An antibody Fv against a Burkholderia bacteriophage protein

The surface this antibody covers, on a bacteriophage protein from Burkholderia, is made of a short stretch of helix, neighbouring strands and the loops that join them. It mixes several arginines with acidic and hydrophobic side chains and exposed backbone.

Target sequence: MSKSQIPNDNLIQRAARAHRIFVSKNGGVADIPSNSASSVFGHAGREYVVLRNVRGIMATYRIRSDTGVLRRLKRWPAALVN

Starting design: VH: EVKLVESGGGLVQPGGSLTLSCATSGFDFGNYYMYWVRQTPEKRLEWVAYIGVTGAAKYYSDAVKGRFTISRDNAKNTLFLQMSRLKSEDTAVYYCARLLFEGKGYWGQGTSVTVSS VL: DVVMTQTPLSLPVSLGDQASISCRSSQSLVDDDGDTMLHWYLQKPGQSPKLLIYKVSNRASGVPDRFSGSGSGTDFTLKISRVEAEDLGVYFCSQHLEDRLGTFGGGTKLEIK

Computed backbone of the complex, before any changes:
């Protein structure tokens, strides 16, 4: 388990956009994630973007190793919960 | 316009070290996992290692685990493979790769590593 | 470790023949997103390997439609409906399951009888 030390604002912005689209398609309005609380983690050979706000984890995306496409998880691994 | 250019190969004695570099251009390097793959003199292809977008995830083949280190510098669009304790079995042409984008896979031209007494 | 087994190792053909290459994996190549992560590469003489088919059956950009891929589970096939001189070389299958390192088959050399 490792947390990224490299600036990753671009990835967090991409994930926030994906989250906004997902929520909108399901009839809602997305909360705004916190850039400072959101982060990228490595676990078991995979990288994840975890979007957070003051209420906790909003959404988690897996970064596909082949395409770089962000895939929304329905349930996130317990290892990503700090 | 996608370019991947490997460098740093050469002749080295067993037990020696080399660092390979892969300079990239023509795509947003910081959004993609990157890969090293090698082709042995017997023409077998072997995936060597990959690194996630931020370097938070890394994976190595059993053949190189503990001896090779993959890294990346996203500000310079460059991928690295630091090789240590080299063995004759590591003799190969080494390619850097980005796997799949818009129906294309991208490999560099390769850099040759020879480990010989 | 996912073992990829290619047959045959050598496939002599006449130009214009149909050619068929088999690839088997030691386990399912279906990933968490439902994609089957089996790719084919062609290495022509003196060149680096180039992607030919991705995700079983999708032709890479610029690959002629005489190339087709099929299969499911652990058994996969690459077919060339009419072999041309530029098709000669070594074909490799490779698995690309996400949470591990990919592996290649041993290669199949397509060559003239």
């Amino acid at each position: 388990m490792s947390k990224s030390q490299i600036p990753n604002d671009n990835l967090i912005q991409r994930a926030a956009r994906a989250h906004r689209i997902f929520v909108s398609k399901n009839g809602g309005v997305a909360d705004i994630p916190s850039n400072s609380a959101s982060s990228v983690f490595g676990h078991a050979g995979r990288e994840y973007v975890v979007l957070r706000n003051v209420r906790g984890i909003m959404a988690t995306y897996r970064i596909r190793s082949d395409t770089g496409v962000l895939r929304r998880l329905k349930r996130w691994p317990a290892a990503l919960v700090n | 316009e996608v370019k991947l250019v490997e460098s740093g190969g050469g002749l080295v004695q067993p037990g020696g070290s080399l660092t390979l570099s892969c300079a990239t251009s023509g795509f947003d390097f910081g959004n993609y996992y990157m890969y090293w793959v090698r082709q042995t003199p017997e023409k077998r292809l072997e995936w060597v290692a990959y690194i996630g977008v931020t370097g938070a995830a890394k994976y190595y083949s059993d053949a190189v685990k503990g001896r090779f280190t993959i890294s990346r510098d996203n500000a310079k669009n460059t991928l690295f493979l630091q090789m240590s304790r080299l063995k004759s079995e590591d003799t190969a042409v080494y390619y850097c790769a980005r796997l799949l984008f818009e129906g294309k896979g991208y490999w560099g031209q390769g850099t040759s590593v020879t480990v010989s007494s | 470790d996912v073992v990829m087994t290619q047959t045959p190792l050598s496939l002599p053909v006449s130009l214009g023949d149909q050619a068929s290459i088999s690839c088997r994996s030691s386990q399912s190549l279906v990933d968490d997103d439902g994609d089957t992560m089996l790719h084919w590469y062609l290495q022509k003489p003196g060149q680096s390997p180039k992607l030919l088919i991705y995700k079983v059956s999708n032709r890479a950009s610029g690959v002629p439609d005489r190339f087709s891929g099929s299969g499911s589970g652990t058994d996969f096939t690459l077919k060339i409906s009419r072999v041309e001189a530029e098709d000669l070389g070594v074909y490799f299958c490779s698995q690309h399951l996400e949470d591990r390192l990919g592996t290649f088959g041993g290669g199949t050399k397509l060559e003239i009888k």

Binder residues carry H: for the heavy chain or L: for the light chain, and target residues have no prefix. Numbering is sequential along each chain. All structures and outcomes here are computed, and none has been confirmed by experiment. Each variant is built on the best design so far and compared with it.

Variant 1. We begin in CDR-H1 with H:Tyr33→Asn. The tyrosine hydrogen-bonds to the backbone of Glu47 and Ile63 and lies against Ile63, Arg64 and Ser65. The mutation is predicted to be severely damaging, and the model cannot place the antibody with confidence. Asparagine is probably too short to reach those backbone groups, and it has no ring to fill the space.

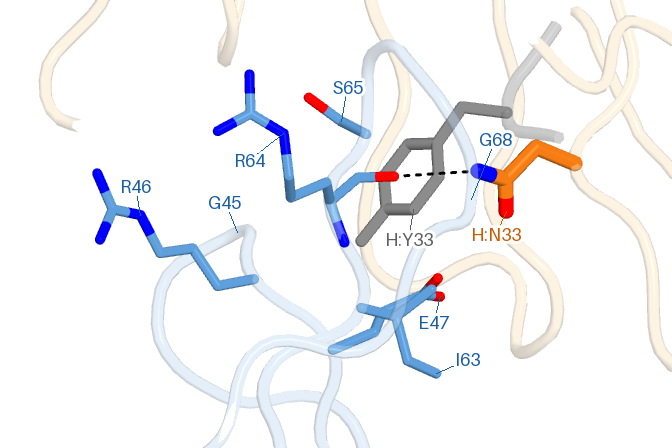
H:Tyr33→Asn near Glu47, Ile63, Arg64 and Ser65, with the old side chain gray, the new one orange and target residues blue. Only one of the repeated predictions is pictured each time, with dashes for its possible hydrogen bonds; some don't hold up in repeat predictions, and the text doesn't count them.

Variant 2. In CDR-H2 we try H:Val53→Ile. Valine rests on Leu11 of the helix while its backbone bonds to Glu47. This variant ranks worse. Isoleucine keeps the backbone bond but trades Leu11 for Ile63, and H:Asn31 loses its hydrogen bond to Asn10. One extra methylene may be enough to disturb the fit against the helix.

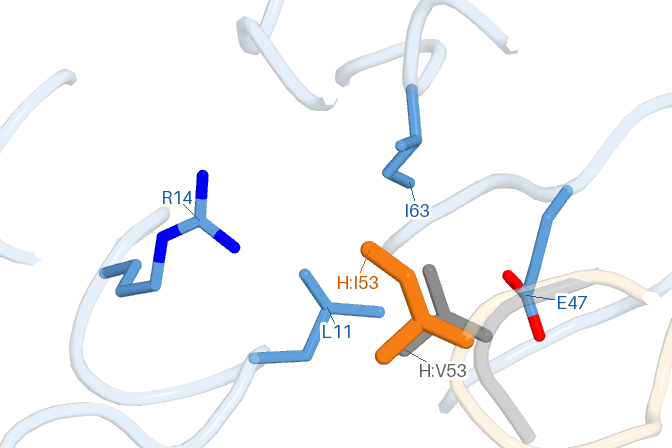
H:Val53→Ile with Leu11, Arg14, Glu47 and Ile63.

Variant 3. Next come H:Tyr33→Ser, H:Val53→Arg and H:Ala56→Asn together. We have met the tyrosine and valine; the alanine sits against Ser4, Phe41 and Glu47, with backbone bonds to Ser2 and Glu47. By the model, the result is far less likely to bind, and no reliable complex emerges. Losing the tyrosine could suffice, given variant 1, but the effects cannot be separated.

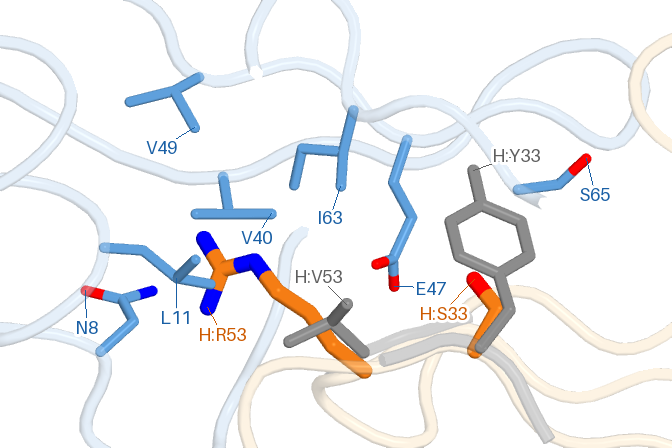
H:Tyr33→Ser and H:Val53→Arg, laid onto the earlier pose, near Leu11, Glu47, Ile63 and Ser65.

Variant 4. We cross to CDR-L1 for L:Asp33→Ser. This aspartate forms salt bridges with Arg62, Arg64 and Arg71. The change is expected to reduce affinity. Serine only grazes Arg64 and Arg71, and across the interface H:Asn31 lets go of Asn10 and Arg14. A small neutral side chain presumably cannot replace a negative charge among clustered arginines.

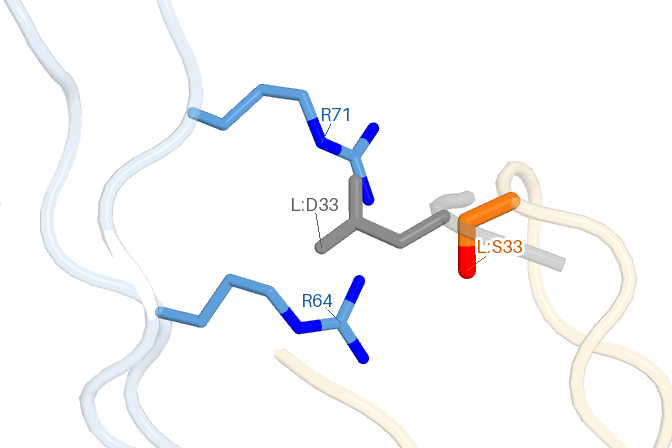
L:Asp33→Ser with Arg64 and Arg71, the old binder laid onto the new pose.

Variant 5. Further along the light chain is L:Met37→Lys, where methionine leans on Asp66. This is predicted to be deleterious. Lysine does form a salt bridge with Asp66, but it also brings positive charge close to Arg64. The pose shifts, and H:Tyr35 loses a hydrogen bond to Ser65. The repulsion and rearrangement seem to cost more than the new ion pair returns.

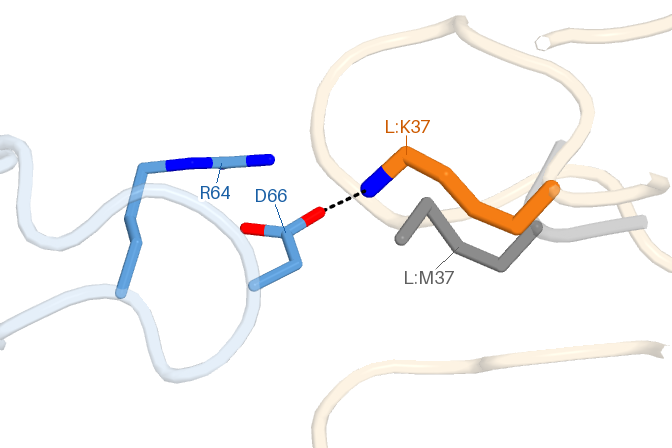
L:Met37→Lys with Arg64 and Asp66.

Variant 6. Now H:Ala56→Asn, at the alanine beside Glu47, joins L:Glu98→Trp and L:Asp99→Gln in CDR-L3. The glutamate pairs with Arg62 and touches Ser65, while the aspartate pairs with Arg46. The combination ranks far worse and leaves the binding mode uncertain. Removing both acids from a basic surface is a plausible cause, although the added bulk could also matter.

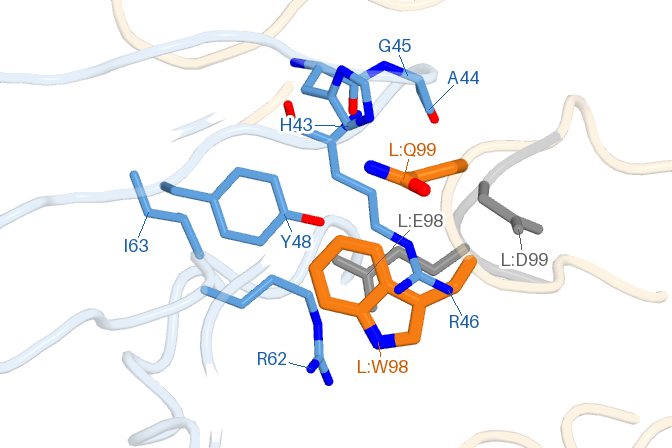
L:Glu98→Trp and L:Asp99→Gln, laid onto the earlier pose, near Gly45, Arg46 and Arg62.

Variant 7. Consider H:Tyr50→Ile, H:Thr54→Asn and L:Glu98→Pro. The tyrosine hydrogen-bonds to the backbone of Gly45, the threonine bonds to Ser4 and Glu47 and contacts Val40, and the glutamate pairs with Arg62. A large loss of affinity is predicted, with no dependable pose. Isoleucine has no hydroxyl, and proline removes a charge while constraining the loop, but we cannot assign the loss to any one mutation.

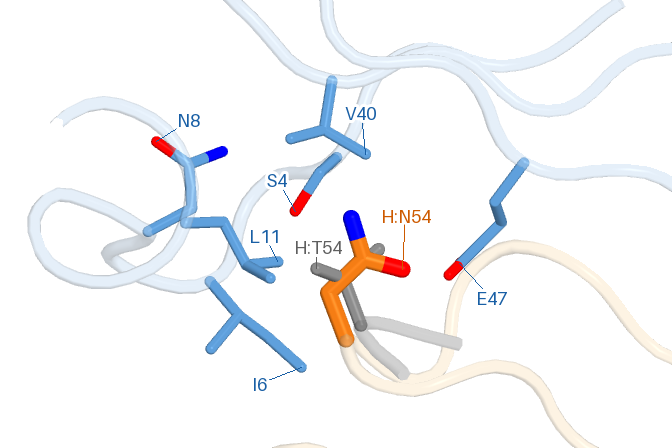
H:Thr54→Asn, laid onto the earlier pose, near Ser4, Val40 and Glu47.

Variant 8. With L:Asp33→Asn we return to the aspartate among Arg62, Arg64 and Arg71, keeping its shape and removing its charge. The model finds this variant less likely to bind. Asparagine merely brushes Arg64 and Arg71, the pose moves, and H:Asn31 again releases Asn10 and Arg14. Taken with the serine result, this suggests that the charge itself is what counts.

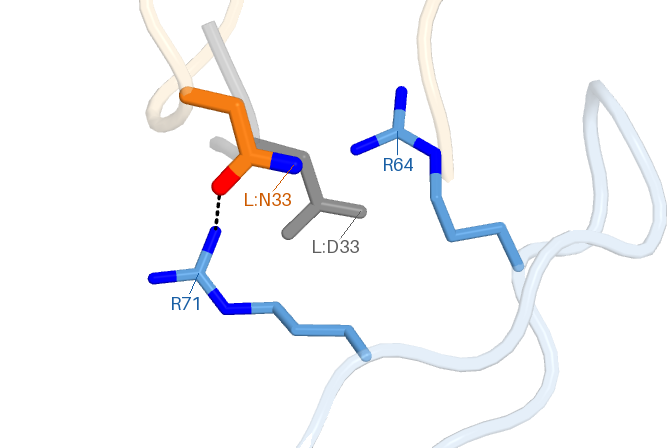
L:Asp33→Asn with Arg64 and Arg71, the old binder laid onto the new pose.

Variant 9. L:Glu98→Asp shortens the acid that pairs with Arg62 and touches Ser65. It is expected to enhance affinity, and we carry it forward. Aspartate now bridges both Arg46 and Arg62, while L:Asp99 gives up its salt bridge to Arg46 and L:Lys55 gains one with Asp66. The shorter side chain appears to position its charge better between the arginines.

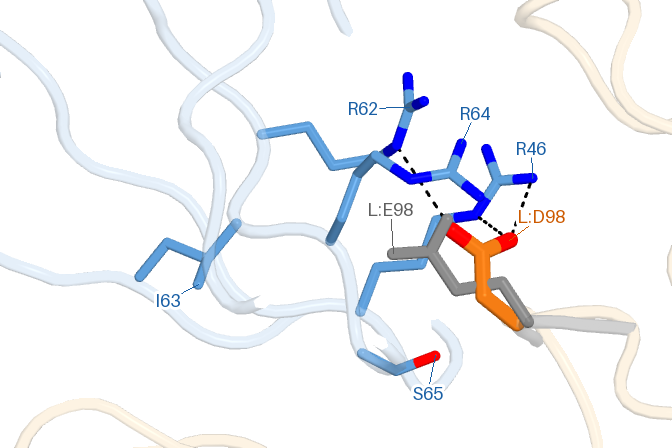
L:Glu98→Asp with Arg46, Arg62 and Ser65.

Variant 10. H:Val53→Asp puts an acid in place of the valine that rests on Leu11 and bonds through its backbone to Glu47. The prediction is strongly deleterious, and the model settles on no convincing arrangement. A carboxylate here would probably be partly buried against leucine and close to the like charge of Glu47.

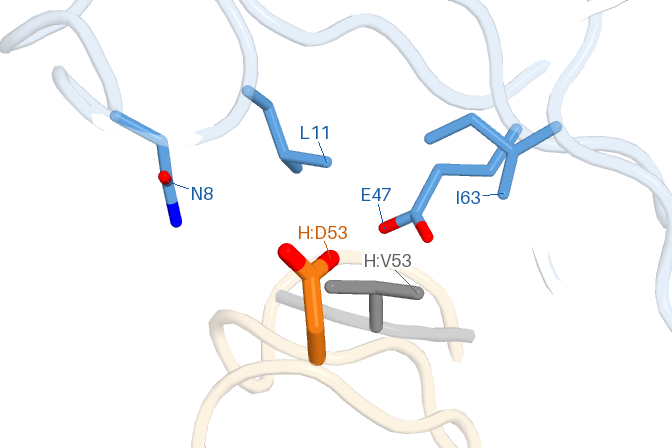
H:Val53→Asp, laid onto the earlier pose, near Leu11, Glu47 and Ile63.

Variant 11. Here we combine H:Tyr35→Arg, H:Thr54→Val and H:Arg98→His. The tyrosine hydrogen-bonds to Ser65 and its backbone, the threonine contacts Asn8 and Val40 and bonds to Glu47, and the CDR-H3 arginine has no lasting target contact. The set is predicted to be advantageous and joins L:Asp98 in the best design so far. Arginine preserves the Ser65 bonds, and histidine just skims Asp66. Valine loses the side-chain bond to Glu47 but keeps the backbone one and adds contact with Ile6. Better hydrophobic packing may contribute, though none of these mutations is tested alone.

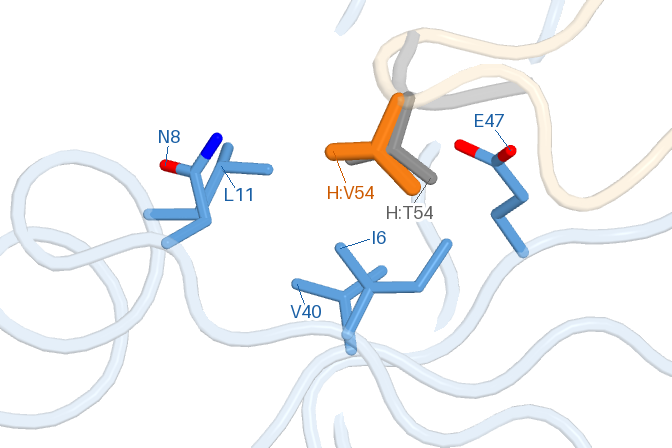
H:Thr54→Val with Ile6, Asn8, Val40 and Glu47.

Variant 12. H:Val54→Phe enlarges the side chain now nestled against Ile6, Asn8 and Val40. It ranks worse. The ring keeps Val40 and reaches Leu11, Phe41 and Glu47, but leaves Ile6 and Asn8, and H:Ala56 no longer presses on Glu47. The site apparently suits a compact, branched side chain better than a large ring.

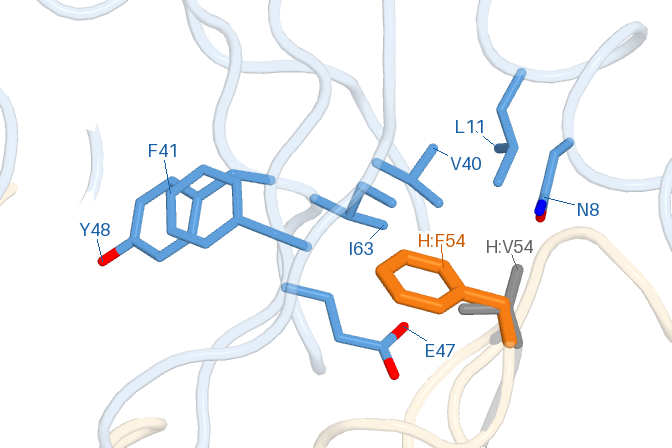
H:Val54→Phe with Asn8, Leu11, Val40, Phe41 and Glu47.

Variant 13. We turn to H:Ala56→Asn, H:Ala57→Leu and H:Phe101→Ala. Both alanines touch Glu47 and bond to it through their backbones, and H:Ala57 also covers Gly45 and Arg46. The phenylalanine makes no consistent target contact. Together these mutations are expected to reduce affinity sharply. Leucine retains the packing, but both backbone bonds disappear, and H:Tyr33 loses its hold on Ile63 and Arg64. Larger residues may push CDR-H2 out of position, or the missing phenylalanine may have supported the antibody's own structure.

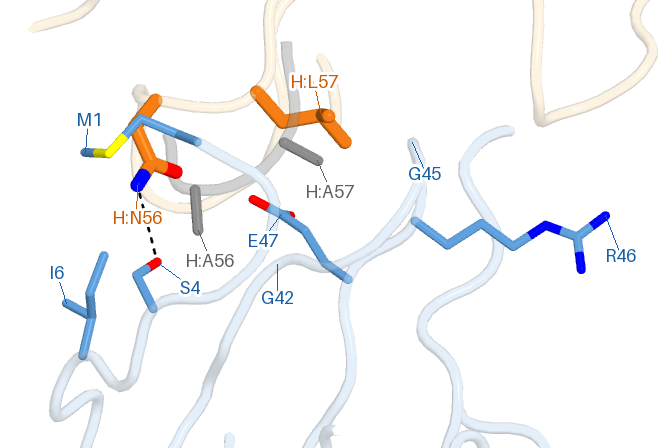
H:Ala57→Leu and H:Ala56→Asn with Ile6, Gly45, Arg46 and Glu47.

Variant 14. H:Tyr33→Lys places a long, flexible side chain where the tyrosine bonds to the Glu47 and Ile63 backbone and lies along Ile63, Arg64 and Ser65. By the model, binding becomes much less likely. Lysine retains only the Ser65 contact, and H:Arg35 loses its bonds to that serine. Length evidently does not substitute for a rigid ring bearing a hydroxyl, and positive charge near Arg64 may add to the cost.

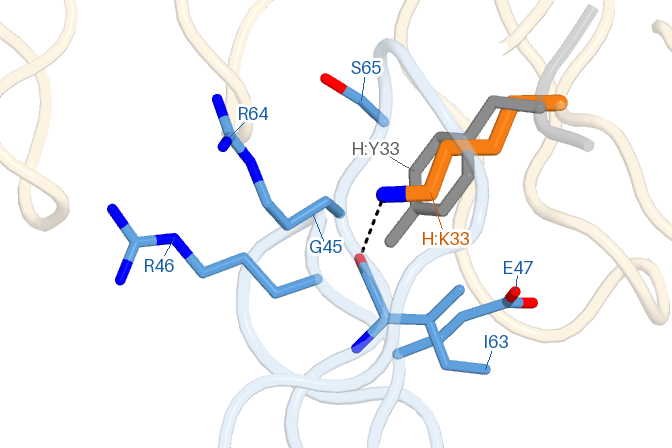
H:Tyr33→Lys with Glu47, Ile63, Arg64 and Ser65.

Variant 15. H:Tyr33→Phe removes the hydroxyl that bonds to the target backbone, alongside L:Asp98→Tyr and L:Asp99→Leu. L:Asp98 bridges Arg46 and Arg62, whereas L:Asp99 only lightly meets Ala44 and Arg46. The variant is predicted to be highly damaging. Phenylalanine lies against Glu47, Ile63 and Ser65, the new tyrosine against Arg46, Arg62, Arg64 and Ser65, and leucine against Arg46. This packing seems unable to replace the lost hydrogen bonds and salt bridges, though we cannot say which loss matters more.

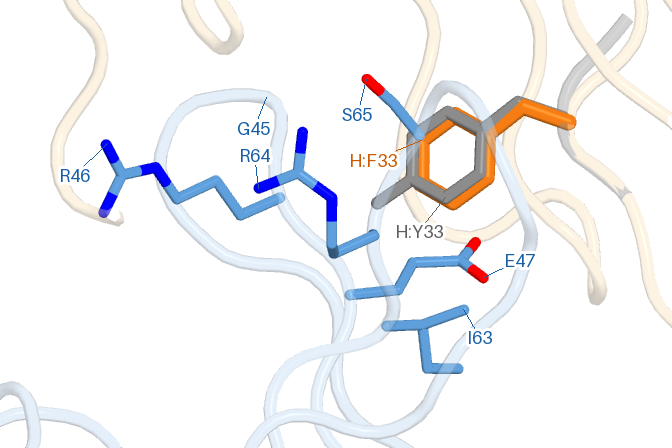
H:Tyr33→Phe with Glu47, Ile63, Arg64 and Ser65.

The best design overall is variant 11, carrying H:Tyr35→Arg, H:Thr54→Val, H:Arg98→His and the earlier L:Glu98→Asp. It ranks better than the starting design, and its interface is predicted with moderate confidence.

Final design: VH: EVKLVESGGGLVQPGGSLTLSCATSGFDFGNYYMRWVRQTPEKRLEWVAYIGVVGAAKYYSDAVKGRFTISRDNAKNTLFLQMSRLKSEDTAVYYCAHLLFEGKGYWGQGTSVTVSS VL: DVVMTQTPLSLPVSLGDQASISCRSSQSLVDDDGDTMLHWYLQKPGQSPKLLIYKVSNRASGVPDRFSGSGSGTDFTLKISRVEAEDLGVYFCSQHLDDRLGTFGGGTKLEIK

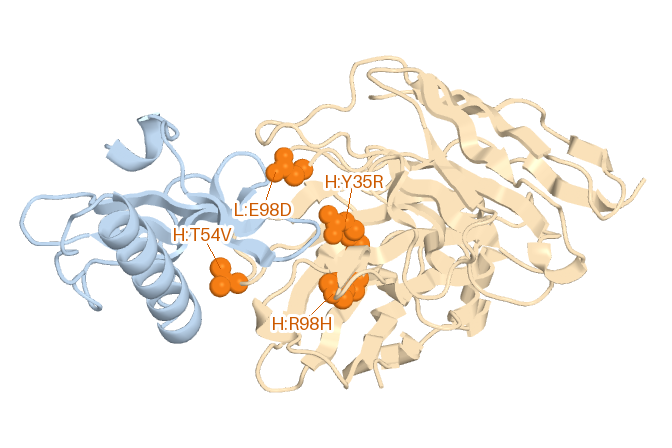
The whole final complex, with the target pale blue, the binder pale orange and the side chains that differ from the start as orange spheres.

So what does this target want? At the centre, the predictions favor H:Tyr33, with its ring along Ile63, Arg64 and Ser65 and its hydroxyl on the backbone of Glu47 and Ile63. Every variant that replaces it ranks far worse. Nearby, the best design bonds to Ser65 through H:Arg35, to Gly45 through H:Tyr50 and to Asp66 through the backbone of H:Leu100.

In CDR-H2, the predictions favor compact side chains and a backbone that can bond to Glu47. Valine suits H:53 against Leu11, and valine at H:54, beside Ile6 and Val40, ranks above phenylalanine. Alanines at H:56 and H:57 look prudent, although they are changed only in combinations.

On the light chain, the predictions favor acids facing Arg46, Arg62, Arg64 and Arg71, especially aspartate at L:33 and L:98. They argue against neutralizing those acids, placing lysine at L:37 near Arg64, putting an acid at H:53, or adding bulk to CDR-H2.